# Reading a minibinder interface on a Bacillus DUF960 protein

The binder covers a patch of strands and loops on a DUF960 domain-containing protein from Bacillus. This surface offers hydrophobic and aromatic side chains, exposed backbone and an acidic loop.

Target sequence: MANELNISGVSPILLQHIKKWRLYRETDRDAIYTIELAAVYHSRTIVVLFKDVSAVTIRDMETLSDLSDGLLHIEMQPQGMYLVEEWEEQTFRFYCRQYEVTEVE

Starting binder, 75 residues: SLEEERQRLIRRMEKLSELYEKVQKQVKSEELDEKKAELERLIAFAKENTGEESVKEAKEILFNLKLWLQDFMWN

Computed backbone of the complex, before any changes:
Amino acid sequence: MANELNISGVSPILLQHIKKWRLYRETDRDAIYTIELAAVYHSRTIVVLFKDVSAVTIRDMETLSDLSDGLLHIEMQPQGMYLVEEWEEQTFRFYCRQYEVTEVE
Amino acid sequence: SLEEERQRLIRRMEKLSELYEKVQKQVKSEELDEKKAELERLIAFAKENTGEESVKEAKEILFNLKLWLQDFMWN
């Protein structure tokens, strides 16, 4: 399903709507946070786990829940972190060290 | 309102054009250039046509341009 893009880390992913958004810690012993994003894409559900997230900005929860036909943009930054953002409306923005894409259907 | 929807659509088109330009800086592709030109024509169309059917058509074309870019980048 997911490609490894060789073009400056740009990985546009269509988000027709968001089914789940979670921010959580895997353990209570550190401040390492994970974001789980489950969204509809081509009538399938895509789950992206973003690991070791930081600098999380969410415009607001209503805007996030009402997202329709958005575009997820993931880009590797020079310092080795990924910048993750909703490209069109800036509904959310954060950094992460790694991410995993899984298709569920 | 229809006019608010149209203006929102135009903003999204302009953001997508920005993303197309980022990709164009990294990849040389005649087909990518043709799709970028199609997007620019769509922006002009949406700015000049205010009717409900025109907005609906532009929305559909915009979705397809997003899908095309995604598929282009994943291949």
């Amino acid at each position: 399903m997911a490609n490894e893009l060789n073009i400056s880390g740009v990985s546009p992913i269509l988000l027709q709507h968001i089914k789940k958004w979670r921010l959580y810690r895997e353990t209570d012993r550190d401040a390492i946070y994970t974001i789980e994003l489950a969204a509809v894409y081509h009538s399938r559900t895509i789950v992206v786990l973003f690991k070791d997230v930081s600098a999380v900005t969410i415009r607001d929860m209503e805007t996030l829940s009402d997202l329709s036909d958005g575009l997820l943009h993931i880009e590797m930054q020079p310092q080795g972190m990924y910048l993750v953002e909703e490209w069109e409306e800036q509904t959310f923005r954060f950094y992460c060290r790694q991410y995993e894409v899984t298709e569920v259907e | 309102s229809l006019e608010e929807e149209r203006q929102r659509l135009i903003r999204r088109m302009e953001k997508l054009s920005e993303l197309y330009e980022k990709v164009q800086k990294q990849v040389k592709s005649e087909e990518l250039d043709e799709k970028k030109a199609e997007l620019e024509r769509l922006i002009a169309f949406a700015k000049e046509n205010t009717g409900e059917e025109s907005v609906k058509e532009a929305k559909e074309i915009l979705f397809n341009l997003k899908l095309w870019l995604q598929d282009f980048m994943w291949n």

Binder helix 1 lies against target Trp87, Glu88 and Glu89, while helix 3 reaches target Pro12, Leu14 and Tyr41. All structures and outcomes here are computed, and none has been confirmed by experiment. Each mutant is compared with the working design, the best sequence up to that point.

## 1. Positions 12 and 19

Changing binder arginine 12 to glutamate and leucine 19 to valine gives a large predicted loss. No reliable complex emerges. Arg12 normally forms salt bridges with target Glu88 and Glu89, so charge repulsion is plausible, but the substitutions cannot be separated.

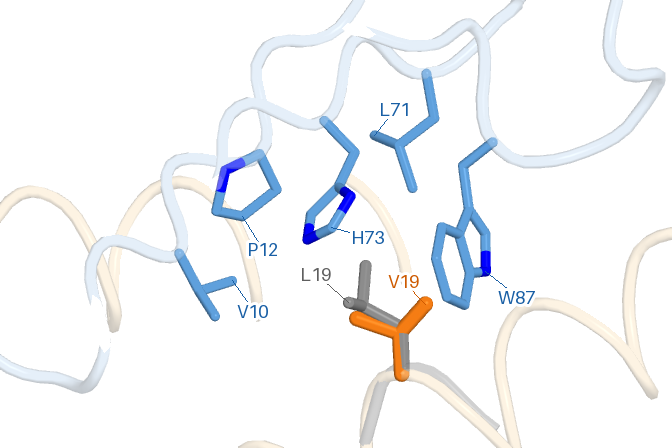
Leucine 19 (gray) to valine (orange), overlaid on the earlier pose, with target Pro12, His73 and Trp87 (blue). These views use one predicted model apiece and draw its polar contacts as dashes; the text follows the consensus of the predictions, so the two can differ.

## 2. Position 19

Leucine 19 to glutamate is disfavored by the calculation. The side chain leaves target Trp87 and hydrogen bonds to target His73, which apparently does not repay the lost hydrophobic packing.

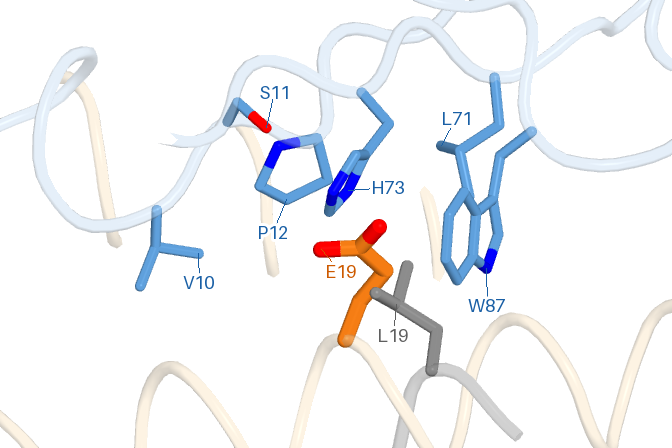
Leucine 19 to glutamate, with target His73 and Trp87.

## 3. Position 74

Tryptophan 74 to leucine brings a predicted gain and enters the working design. Packing shifts from target Leu5 and Tyr41 to Ile7, while binder Lys66 and Gln70 reach target Leu71 and Ile13, respectively. A smaller residue may let helix 3 settle better.

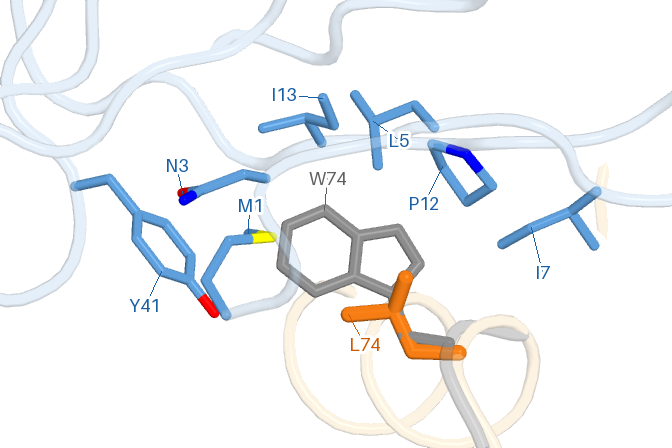
Tryptophan 74 to leucine, with target Leu5, Ile7 and Tyr41.

## 4. Position 70

Glutamine 70 to asparagine is predicted to be neutral, so glutamine stays. Both amides hydrogen bond to target Tyr41 and to target backbone, glutamine at Leu14 and asparagine at Pro12. The shorter side chain seems to do equivalent work.

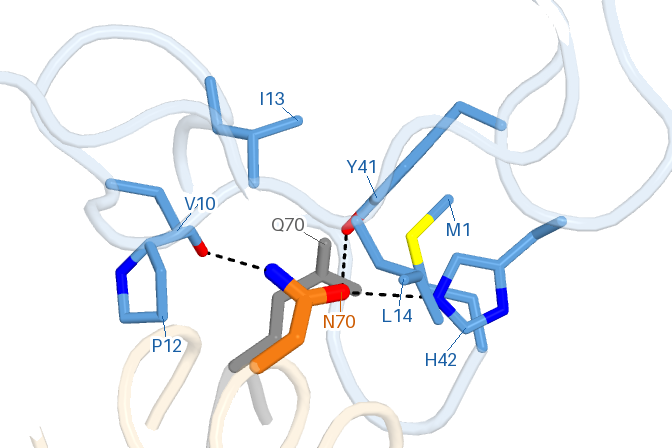
Glutamine 70 to asparagine, with target Pro12, Leu14 and Tyr41.

## 5. Positions 66 and 74

Lysine 66 to asparagine with leucine 74 to tryptophan is strongly disfavored by the calculation. The binder has no dependable placement. Since the starting design docks with Trp74, this points to the removal of Lys66, which bonds to target Glu88 and the Asp69 backbone.

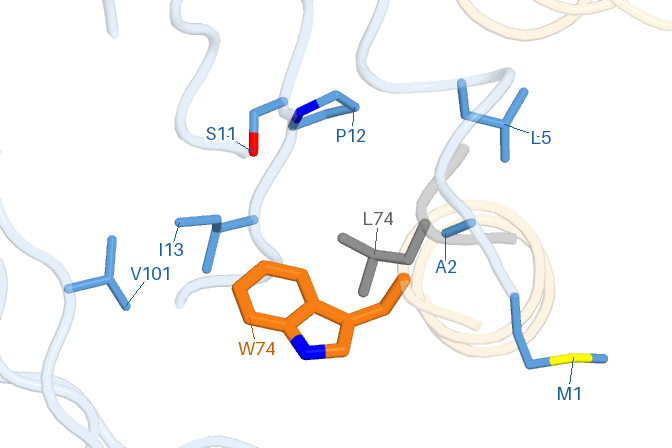
Leucine 74 to tryptophan, with target Leu5, Pro12 and Ile13.

## 6. Position 19

Leucine 19 to aspartate produces a large predicted loss. The model settles on no convincing arrangement. Leucine rests against target Pro12 and Trp87, nonpolar surfaces that probably accommodate a short, charged side chain poorly.

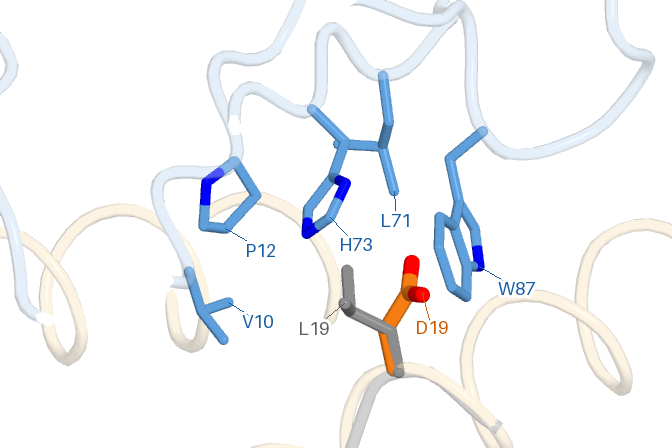
Leucine 19 to aspartate, overlaid on the earlier pose, with target Pro12 and Trp87.

## 7. Position 70

Glutamine 70 to leucine is predicted to be deleterious. Leucine touches target Pro12 and Leu71 but cannot reproduce the hydrogen bonds to Tyr41 and the Leu14 backbone. Neighboring helix 3 residues also lose contact with target Leu14 and His42.

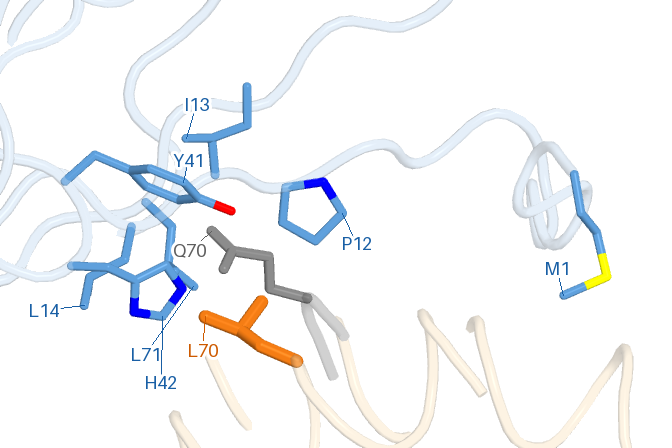
Glutamine 70 to leucine, with target Pro12, Leu14 and Leu71.

## 8. Position 26

Changing glutamine 26 to tryptophan yields a predicted loss. Glutamine has no consistent partner, whereas tryptophan meets target Gly9. The contacts do not explain the decline.

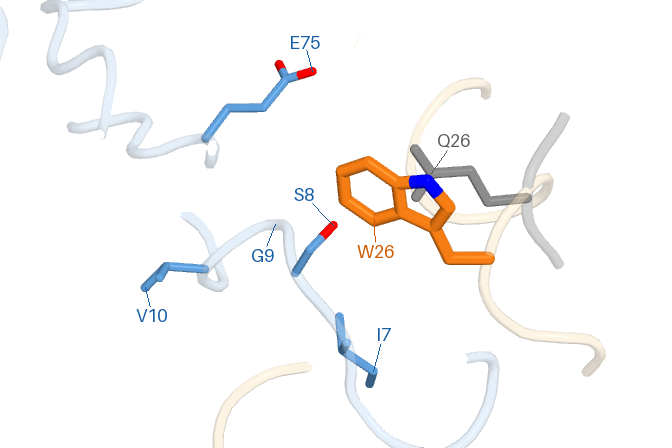
Glutamine 26 to tryptophan, with target Ser8, Gly9 and Val10.

## 9. Positions 17 and 26

Serine 17 to asparagine plus glutamine 26 to tyrosine is disfavored by the calculation. Position 17 stays out of steady contact, Tyr26 leans on target Ser8 and Val10, and binder Lys66 leaves target Leu71. Neither substitution can be blamed alone.

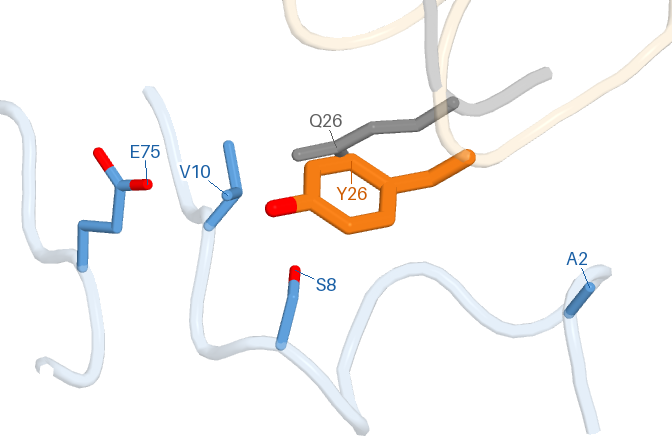
Glutamine 26 to tyrosine, with target Ser8 and Val10.

## 10. Position 22

Lysine 22 to phenylalanine is predicted to be deleterious. A salt bridge with target Glu75 gives way to packing against Ile7 and Val10, suggesting that the charge pair is worth more here.

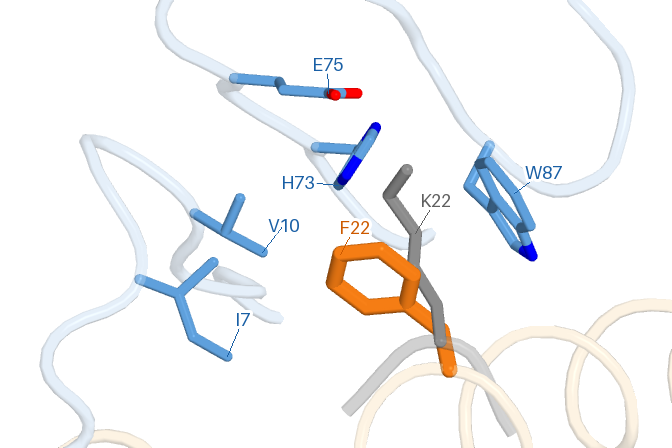
Lysine 22 to phenylalanine, with target Ile7, Val10 and Glu75.

## 11. Position 70

With glutamine 70 to tyrosine, the result is a predicted loss. The ring lies against target Pro12, Ile13 and Tyr41, but glutamine's hydrogen bonds disappear, as they do with leucine.

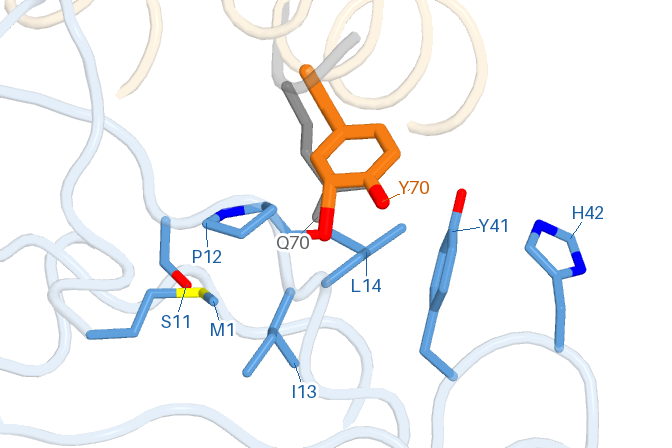
Glutamine 70 to tyrosine, with target Pro12, Ile13 and Tyr41.

## 12. Position 74

Leucine 74 to asparagine is favored by the calculation and is carried forward. Asparagine gives up target Ile7 and only grazes Leu5 and Pro12. Binder Gln70 gains a hydrogen bond to target His42, yet salt bridges from helix 1 are lost, so the contacts offer no clear explanation.

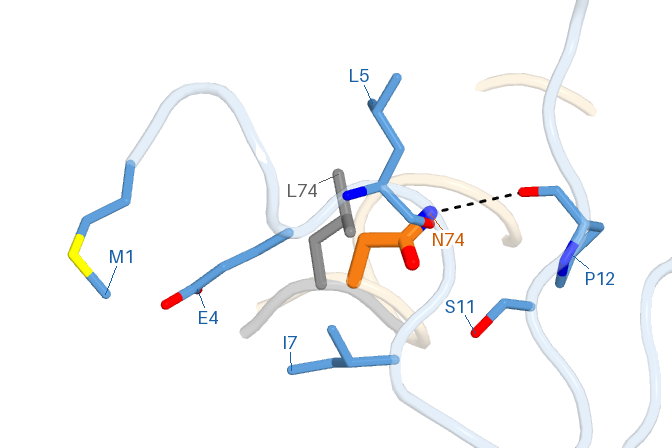
Leucine 74 to asparagine, with target Leu5, Ile7 and Pro12.

## 13. Position 70

Glutamine 70 to tryptophan causes a large predicted loss. The indole contacts target Ile13 and His42 and hydrogen bonds to Tyr41, but the bond to the Leu14 backbone is gone. A side-chain partner appears to be no replacement for that backbone anchor.

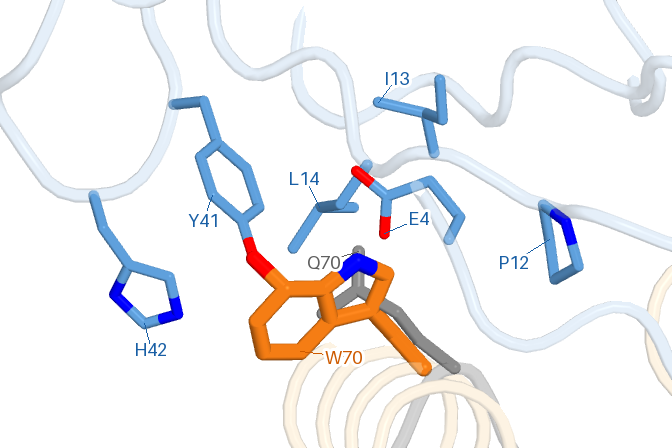
Glutamine 70 to tryptophan, with target Ile13, Tyr41 and His42.

## 14. Position 69

Leucine 69 to glycine is predicted to be deleterious. Its contact with target Pro12 vanishes, as does that of binder Leu19. Glycine's flexibility may also destabilize the helix.

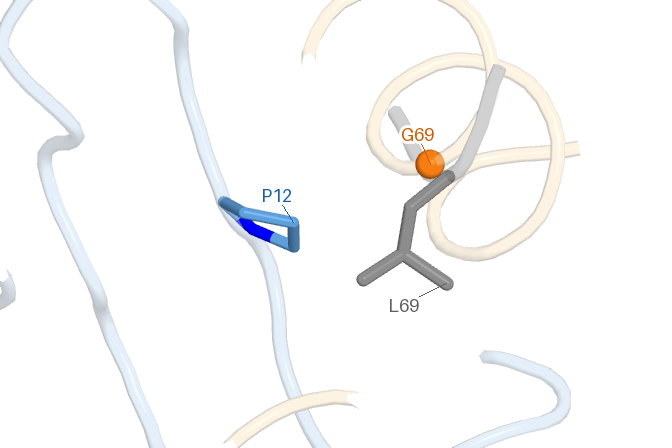
Leucine 69 to glycine, with target Pro12.

## 15. Position 66

Lysine 66 to leucine is heavily disfavored by the calculation. No trustworthy docking remains. Lysine both lies against target Leu14 and pairs with Glu88. Neither leucine nor the earlier asparagine supplies its charge or reach, which probably explains both results.

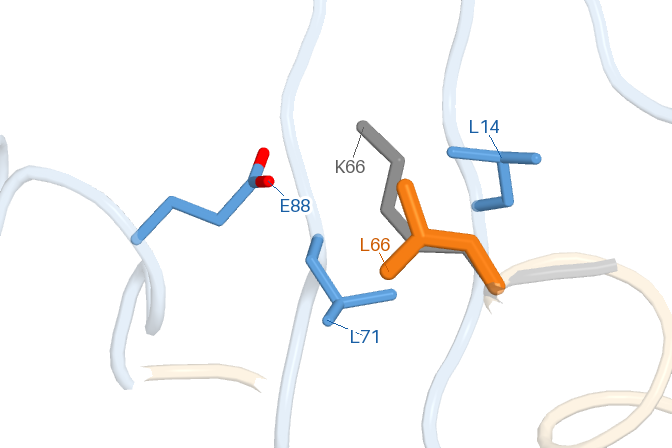
Lysine 66 to leucine, overlaid on the earlier pose, with target Leu14 and Glu88.

## 16. Position 70

Changing glutamine 70 to phenylalanine leads to a large predicted loss. The ring covers target Pro12, Ile13 and Tyr41 but cannot hydrogen bond to His42 or the Leu14 backbone. Again, packing seems a poor exchange for polar anchoring.

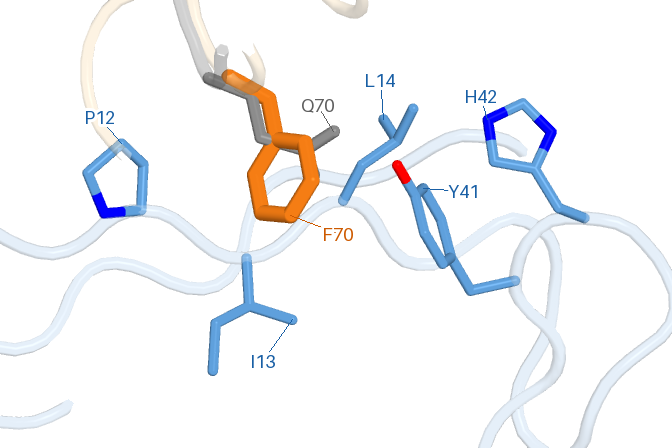
Glutamine 70 to phenylalanine, with target Pro12, Ile13 and Tyr41.

## 17. Positions 19 and 70

Leucine 19 to tyrosine with glutamine 70 to serine is predicted to be beneficial, and both join the working design. Tyr19 keeps leucine's packing against target Pro12 and Trp87 while adding a hydrogen bond to His73. Ser70 bonds to the target backbone at Pro12 as well as Leu14. Either substitution could contribute, and no mutant separates them.

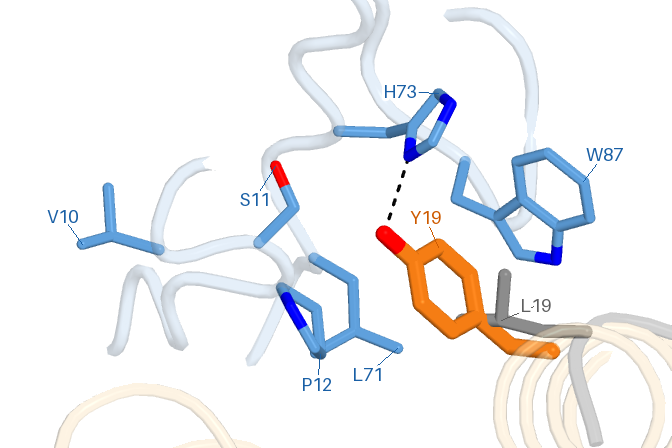
Leucine 19 to tyrosine, with target Pro12, His73 and Trp87.

## 18. Position 12

Arginine 12 to asparagine gives a predicted loss, so arginine stays. Asparagine still touches target Glu88 and hydrogen bonds to Glu89, but forfeits the Glu88 salt bridge and the backbone bonds at Ser68 and Asp69. Length and charge both seem useful.

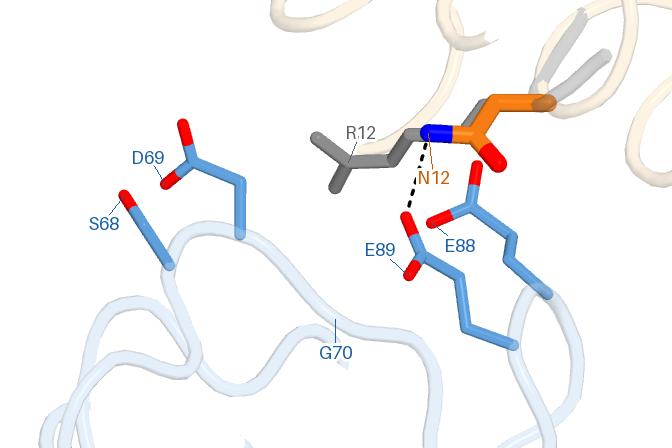
Arginine 12 to asparagine, with target Ser68, Asp69, Glu88 and Glu89.

## The resulting design

The best design overall is mutant 17: SLEEERQRLIRRMEKLSEYYEKVQKQVKSEELDEKKAELERLIAFAKENTGEESVKEAKEILFNLKLWLSDFMNN

It carries leucine 19 to tyrosine, glutamine 70 to serine and tryptophan 74 to asparagine, a large predicted gain over the start. In its confidently modelled interface, binder Asn74 hydrogen bonds to the target backbone at Val10 and Pro12, and binder Asp71 to target Tyr41 and His42.

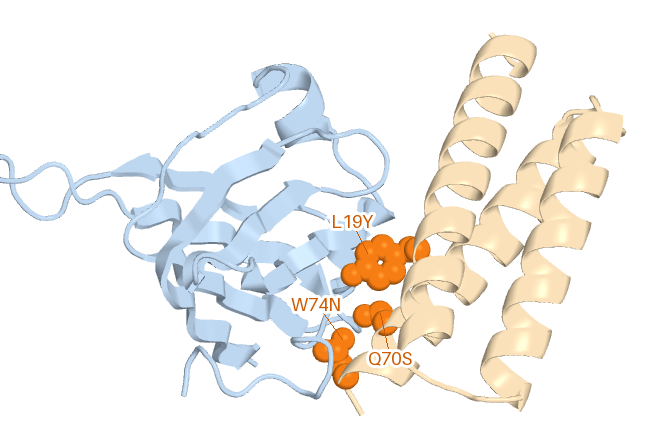
The whole complex, with the target pale blue, the binder pale orange and the substituted side chains as orange spheres.

## What this target wants

The predictions favor long, positive side chains facing the target's acids: binder Lys66 and Arg12 at Glu88, and Lys22 at Glu75. Lys66 appears especially hard to replace.

At binder position 19, they favor a residue that packs against target Pro12 and Trp87, such as leucine or tyrosine, with binder Leu69 also covering Pro12. Position 70 does best with a modestly sized polar residue that hydrogen bonds to target backbone. At position 74, asparagine is preferred to leucine, and leucine to tryptophan.

The calculations argue against acidic residues at 19, leucine or aromatics at 70, glycine at 69, large rings at 26, and removing the positive charge at 12, 22 or 66.